# Side-chain changes in a minibinder against a gluconate 2-dehydrogenase subunit 3 family protein

The target is a bacterial gluconate 2-dehydrogenase subunit 3 family protein.

Target sequence: MSKETIIAMLDCLIPGDTTGWPAAGQHGLSSRFLELLDSLFEQADKYLEIMLAELPDNFSALSTEQQTACLSSIENTQPDAFEAVLKACYAAYYTDPHIRQILEKKTGYEARPPQPEGYHLPPFDESLLEPVRARGPIWRKVP

Starting binder sequence: PSEENVQSYRELSFRVFDLVRERGVHKKLAEAIEYVLDANQALKEGKEKDLEYYLDQIEEILNSL

The two are predicted to dock like this:
């Protein structure tokens, strides 16, 4: 019930693509998302309550377009809660070991060096940023 | 923790996630997210020197983009 809604929300925030990027909820990141939300924000319980109250009980059964409209509306009406959830989602996704392996394979570069003196990163090819955002500007800032 | 370092944490964290939204992620931004998490923990534990180190690493990454 509530877990299904969280999984669907994460899938809507980071839907993945056909080039190997998994959708965040289906990848199993719900527990880490909740842990990071609580770690990053003192008001985590309030923000999560706001999000879950604004999402319909059948959110997971809605179409992608309907889910997107729900989240876009919340971004406009509850921006602090939406931003906290989005940040925790990004943090859960991009610190996951499997996602980091995908990133390394696509760039051809080593994982983050353990010390500042050992940090070496060749010039970055910006074309490698597109897979996570392939779905278009669903989460662009709306005035 | 000093008021200056708390404000720096807030600003740098915002810039990291704003760039992730705008450009997507690459290896440097993923590393910056890890440093944001480290900085958050140092802030909560009152470890001022650790916090300053992690904030410096975030800023170095952002300046290299």
């Amino acid at each position: 019930m509530s877990k299904e809604t969280i999984i669907a929300m994460l899938d809507c925030l980071i839907p993945g693509d056909t080039t190997g990027w998994p959708a965040a909820g289906q990848h199993g990141l719900s527990s880490r998302f909740l842990e990071l939300l609580d770690s990053l924000f003192e008001q985590a319980d309030k923000y999560l309550e706001i999000m879950l109250a604004e999402l319909p009980d059948n959110f997971s059964a809605l179409s992608t377009e309907q889910q997107t409209a729900c989240l876009s509306s919340i971004e406009n009406t509850q921006p602090d809660a939406f931003e906290a959830v989005l940040k925790a989602c990004y943090a859960a996704y991009y610190t996951d070991p499997h996602i980091r392996q995908i990133l390394e394979k696509k760039t051809g570069y080593e994982a983050r060096p353990p010390q500042p003196e050992g940090y070496h990163l060749p010039p970055f090819d910006e074309s490698l940023l597109e897979p996570v955002r392939a779905r278009g500007p669903i989460w662009r800032k709306v005035p | 923790p000093s008021e200056e370092n708390v404000q720096s944490y807030r600003e740098l964290s915002f810039r990291v996630f704003d760039l992730v939204r705008e450009r997507g992620v690459h290896k440097k931004l993923a590393e910056a997210i890890e440093y944001v998490l480290d900085a958050n923990q140092a802030l909560k534990e009152g470890k001022e020197k650790d916090l300053e180190y992690y904030l410096d690493q975030i800023e170095e990454i952002l300046n290299s983009l």

All structures and effects on binding here are computed predictions, not measurements.

## Trial 1

Q: Glu31, in the binder's second helix, just grazes target Arg100. Would the binder be expected to bind better or worse after E31P?

A: Far worse, so the starting design remains the parent. The variant cannot be placed reliably on the target. Proline lacks the backbone NH that a helix uses for hydrogen bonding, so it probably distorts this one.

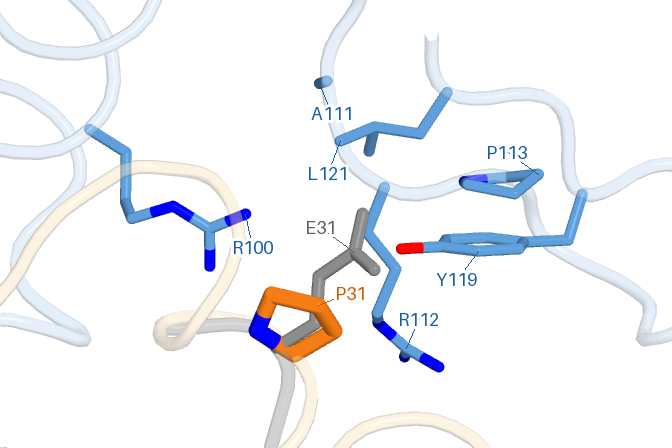
E31P laid onto the parent's pose, with the old side chain gray, the new one orange and target residues, including Arg100 and Pro113, blue. The close-ups each come from a single predicted structure, whose polar contacts are dashed; the description keeps to bonds found in a majority of the models.

## Trial 2

Q: Binder Asn40, in helix 2, hydrogen-bonds to the backbone and side chain of target Ser39 and rests against target Leu40. Is the target predicted to be bound less tightly after N40M?

A: Yes, far less tightly. No dependable binding mode emerges. Methionine is longer than asparagine and has no amide, so it likely suits neither the space nor the polar groups here.

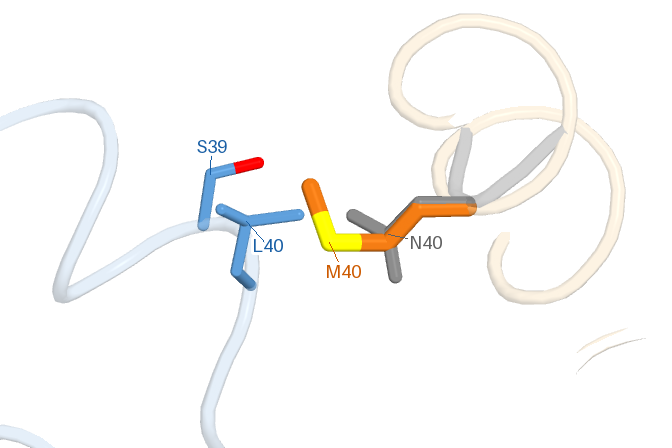
N40M laid onto the parent's pose, beside target Ser39 and Leu40.

## Trial 3

Q: E31L puts leucine where the binder's glutamate brushes target Arg100. How does this variant stack up against the parent on predicted binding?

A: Behind it. Leu31 meets target Pro113 and the binder shifts, picking up contacts with target Thr95, Tyr109 and Pro116 while binder Ala30 leaves target Arg100. The added packing apparently cannot make up for a looser hold on that arginine.

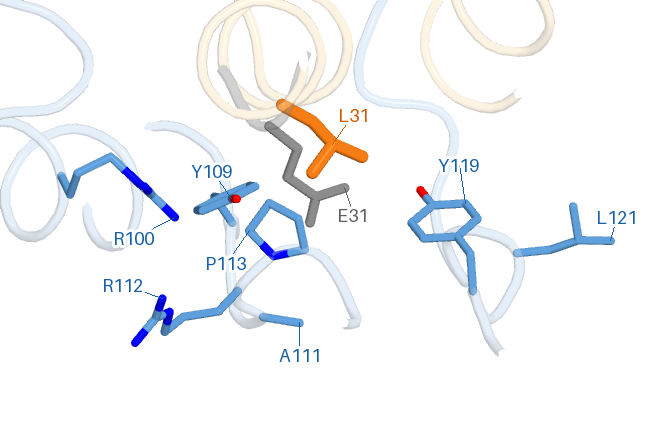
E31L among target residues including Arg100, Tyr109 and Pro113.

## Trial 4

Q: Binder Lys44, a helical turn beyond Asn40, also hydrogen-bonds to the backbone and side chain of target Ser39. Would modelled binding be better or worse after K44M?

A: Much worse. Met44 hardly reaches the serine, and in the shifted complex binder Phe17 loses target Tyr90 and binder Ile33 loses target Tyr94, though other contacts form. Methionine has much of lysine's length, so the missing amino group is the likely cause.

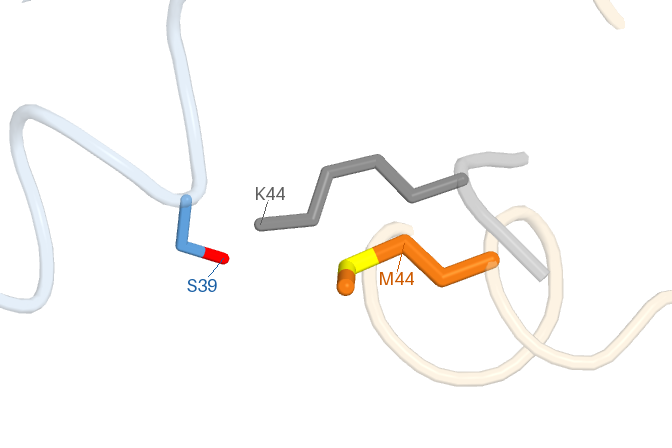
K44M next to target Ser39.

## Trial 5

Q: Arg23, at the end of the binder's first helix, only skims target Leu129 and Arg133. Should we expect the target to be bound less tightly after R23M?

A: Yes, less tightly. Met23 makes no lasting contact with the target, and the binder moves. Losing such faint contacts does not readily explain the drop.

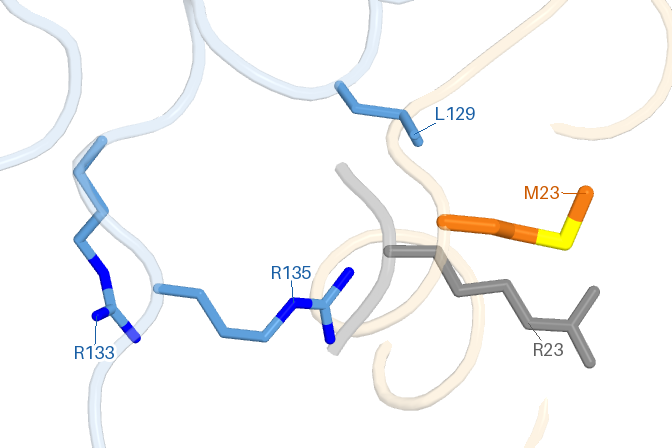
R23M with target Leu129, Arg133 and Arg135.

## Trial 6

Q: His26, in the loop between the binder's first two helices, lightly touches target Leu103 and Leu129. Where does H26N stand against the parent on computed binding?

A: Far behind it. The variant finds no convincing position on the target. The histidine ring may help shape the loop, since its slight contacts alone do not account for so large a loss.

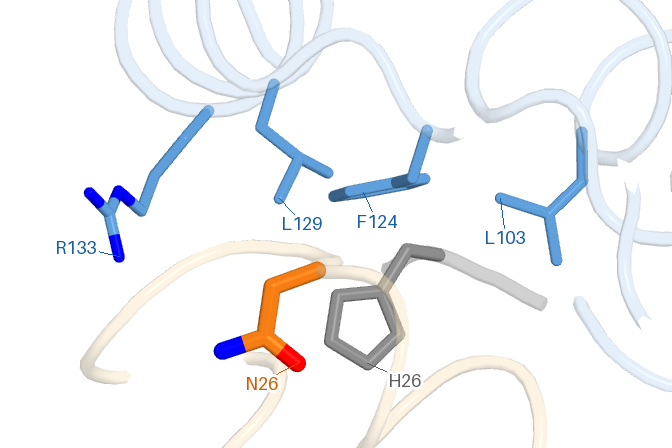
H26N with target Leu103, Phe124, Leu129 and Arg133.

## Trial 7

Q: Binder Phe17, in helix 1, lies against Lys87 and Tyr90 of a target helix. Would predicted binding be better or worse after F17R?

A: Far worse. The arrangement of the complex becomes uncertain. Arginine removes a hydrophobic ring and brings positive charge near target Lys87, and both effects plausibly hurt.

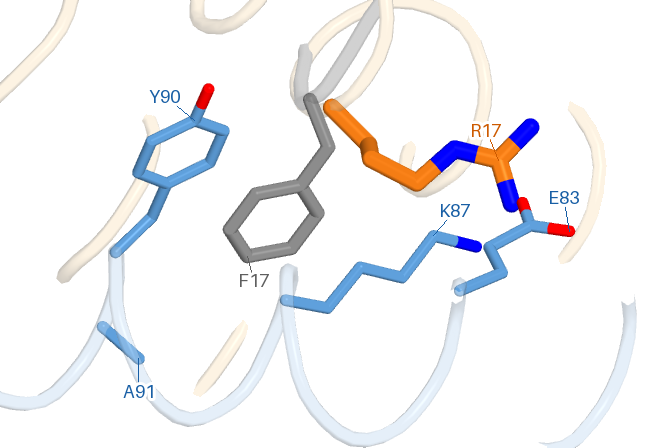
F17R laid onto the parent's pose, near target Glu83, Lys87, Tyr90 and Ala91.

## Trial 8

Q: Gly24, in the binder's loop, makes only glancing contact with target Leu129 and Arg133. Will the target be bound less tightly in the prediction after G24D?

A: Yes, much less tightly. No trustworthy pose results. Glycine allows backbone angles that most residues resist, so aspartate may strain the turn or crowd the nearby acidic stretch of the target.

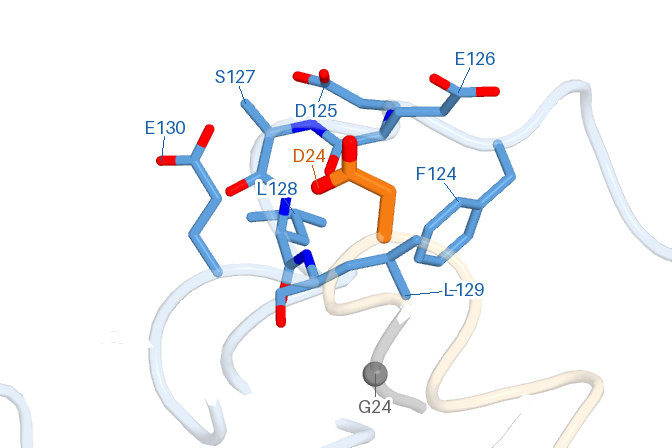
G24D laid onto the parent's pose, alongside target Phe124 through Glu130.

## Trial 9

Q: Binder Glu22, late in helix 1, is linked to target Arg133 by a backbone hydrogen bond. How does E22I compare with the parent on modelled binding?

A: It falls behind. Ile22 has no stable target contact, and as the binder shifts, its Ile33 trades target Tyr94 for Thr95. Isoleucine offers the same backbone groups, so the effect is probably indirect, perhaps through the seating of the helix end.

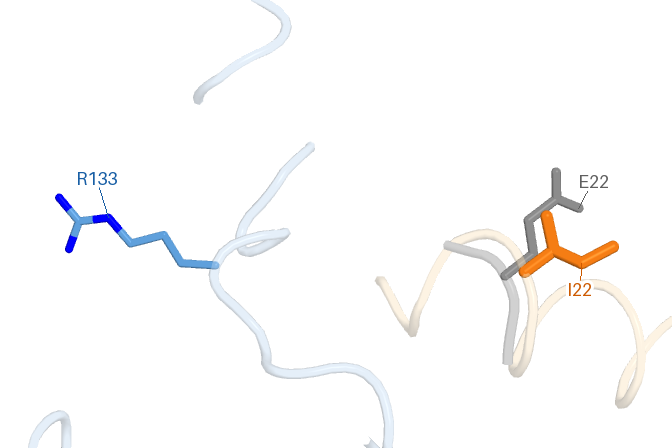
E22I beside target Arg133.

## Trial 10

Q: Gln57, in the binder's third helix, has no persistent contact with the target. Would you expect better or worse binding after Q57R?

A: Neither, it is predicted to be similar, and the change is not kept. Arg57 also stays clear of the target, which probably explains the tolerance. Binder Arg21 loses its contact with target Tyr90 at no evident cost.

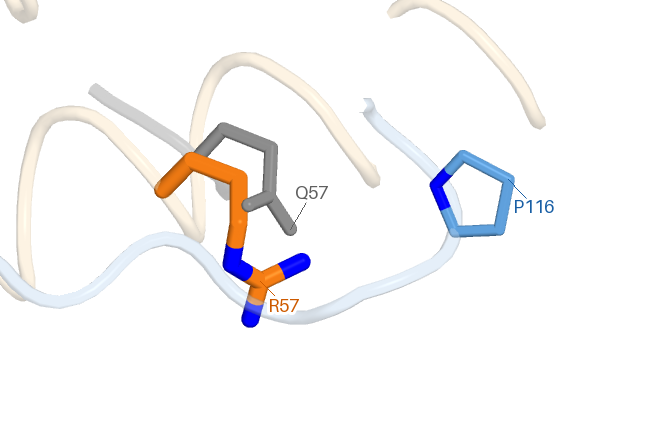
Q57R with target Pro116.

## Trial 11

Q: Binder Arg21, in helix 1, forms a salt bridge with target Glu75 and leans on target Leu86 and Tyr90. Is the target expected to be held less tightly after R21W?

A: Yes, far less tightly. The binder has no well-defined placement. Arginine combines a flexible stalk for packing with a charged tip, whereas tryptophan cannot form the salt bridge and may be too bulky.

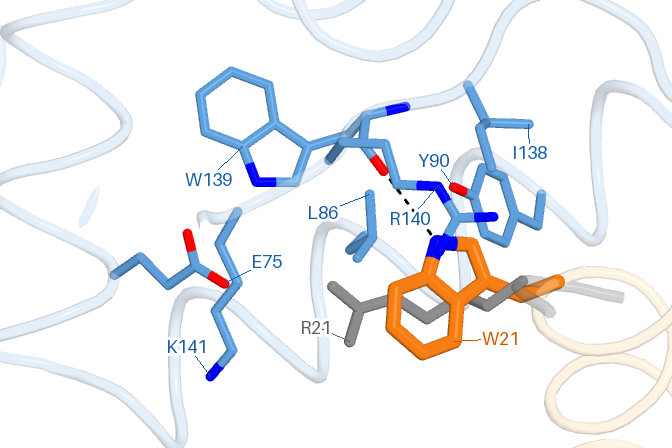
R21W among target residues including Glu75, Leu86, Tyr90 and Trp139.

## Trial 12

Q: N40I replaces the binder asparagine that hydrogen-bonds to target Ser39 and touches target Leu40. How does it measure up to the parent on predicted binding?

A: Far behind it. No reliable complex is predicted. Isoleucine is close to asparagine in size, which suggests that a branched, nonpolar side chain cannot stand in for the amide.

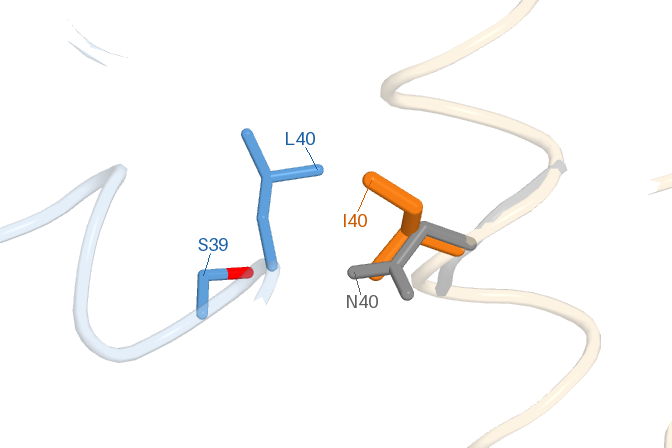
N40I laid onto the parent's pose, next to target Ser39 and Leu40.

## Trial 13

Q: F17N puts a small amide where the binder's ring meets target Lys87 and Tyr90. Would computed binding be better or worse?

A: Much worse. Where the binder sits is again unclear. Asparagine is neutral yet fares poorly, as arginine does, so lost hydrophobic packing is the likelier common cause.

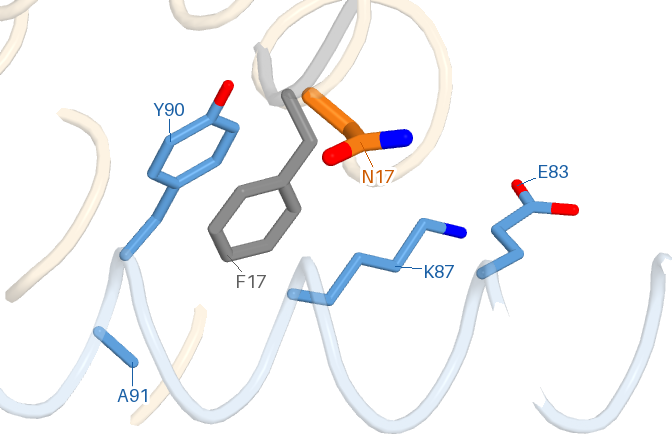
F17N laid onto the parent's pose, with target Glu83, Lys87, Tyr90 and Ala91.

## Trial 14

Q: E31D shortens the binder glutamate that grazes target Arg100 by one methylene group. Is the target predicted to be bound less tightly?

A: No, more tightly, and this variant becomes the parent. The binder shifts, Asp31 forms a salt bridge with target Arg100, and binder Ala30 gains a backbone hydrogen bond to the same arginine. The shorter acid seems to place its charge where glutamate does not, while leucine and proline have no charge to offer.

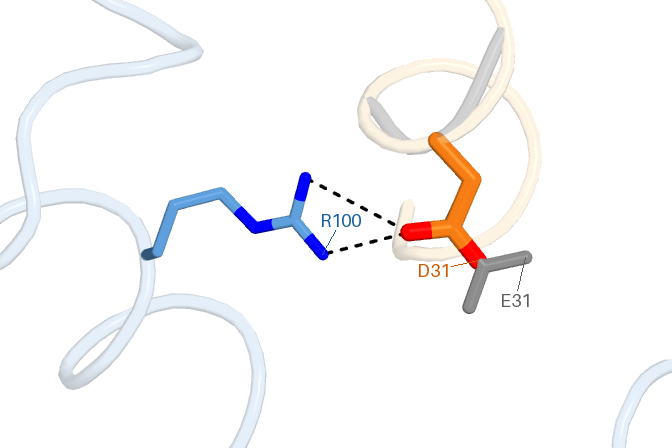
E31D beside target Arg100.

## Trial 15

Q: In the new parent, binder Asn40 still hydrogen-bonds to target Ser39 and sits against target Leu40. How does N40W stack up on modelled binding?

A: Far behind the parent. Trp40 keeps hydrogen bonds to the serine, but binder Lys44 loses its own, and binder Ile33 leaves target Tyr94. The displaced binder gains backbone hydrogen bonds with target Arg135 and Gly136, yet its Asp18 approaches the like-charged target Glu83. Position 40 apparently needs a compact shape as well as hydrogen bonding.

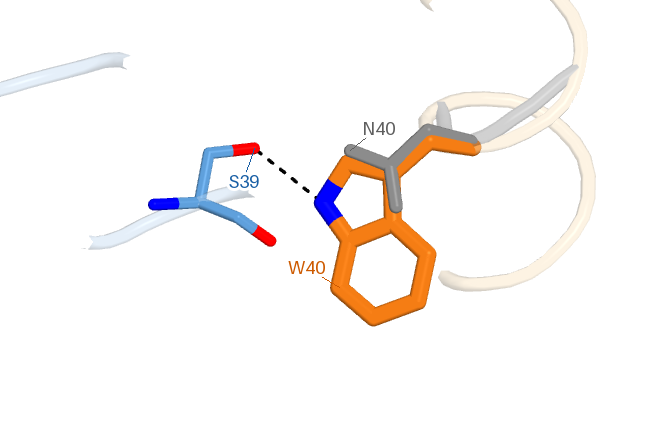
N40W next to target Ser39.

## Trial 16

Q: Binder Phe17 now contacts target Ala91 as well as Lys87 and Tyr90. Would the binder be predicted to bind better or worse after F17M?

A: Worse. Met17 retains target Lys87 and Tyr90 but loses Ala91, while binder Arg21 gains a salt bridge with target Glu83 in the altered pose. The penalty is milder than for arginine or asparagine in the earlier parent, suggesting that a flexible hydrophobic chain partly replaces the ring.

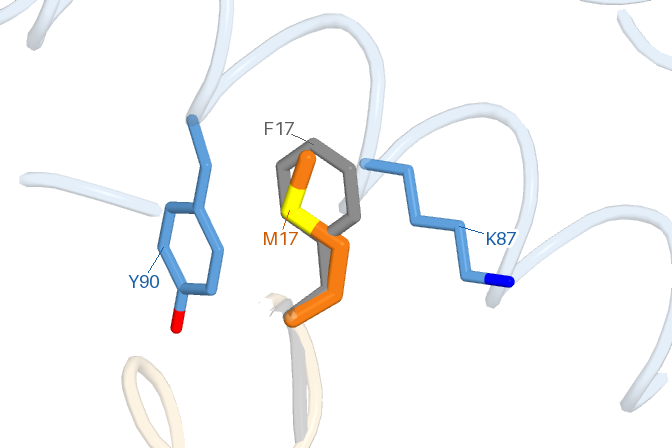
F17M with target Lys87 and Tyr90.

## Trial 17

Q: Val25, in the binder's loop, rests on target Tyr94. Should we expect the target to be bound less tightly after V25P?

A: No, more tightly, so V25P is carried forward with E31D. The binder resettles, with Pro25 against target Trp21. Proline often packs well on aromatic rings, and its rigidity may also hold the loop in a useful shape.

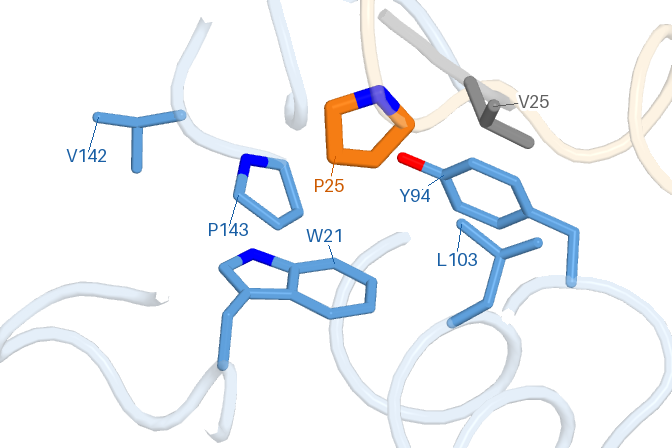
V25P among target residues including Trp21, Tyr94 and Leu103.

## What this target wants from a binder

The best design overall is E31D+V25P, predicted with a confident interface to bind far better than the start.

Its sequence: PSEENVQSYRELSFRVFDLVRERGPHKKLADAIEYVLDANQALKEGKEKDLEYYLDQIEEILNSL

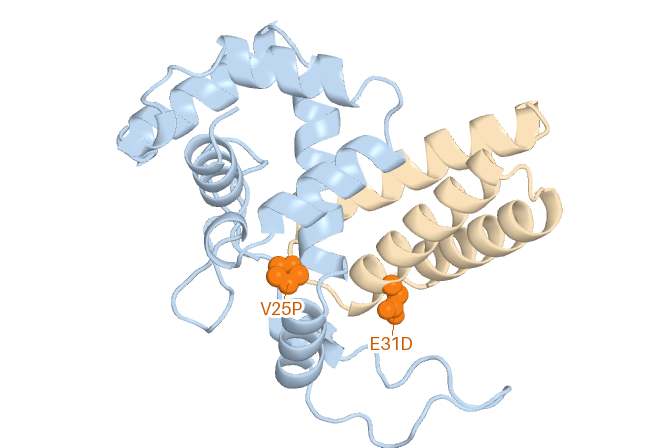
The whole final complex, with the target pale blue, the binder pale orange and the E31D+V25P side chains as orange spheres.

On binder helix 1, the predictions favor an aromatic ring at position 17, against target Lys87, Tyr90 and Ala91, and arginine at 21, paired with target Glu75. Binder Val20, along with Ile33 and Leu37 in helix 2, adds hydrophobic packing on the target's helices, though these three are untested.

On helix 2, they favor a short acid at position 31 for target Arg100, which also pairs with binder Glu34. Farther along, they favor a compact amide at 40 and lysine at 44, both hydrogen-bonding to target Ser39. In the binder's loop, the preferred residues are Gly24, Pro25 against target Trp21, and His26.

The predictions argue against proline at binder position 31, polar replacements for Phe17, tryptophan at 21 or 40, and nonpolar side chains in place of the polar ones at 22, 23, 31, 40 and 44. Even residues that scarcely meet the target can matter, especially around the loop, and extra contacts do not ensure better predicted binding when they displace existing ones.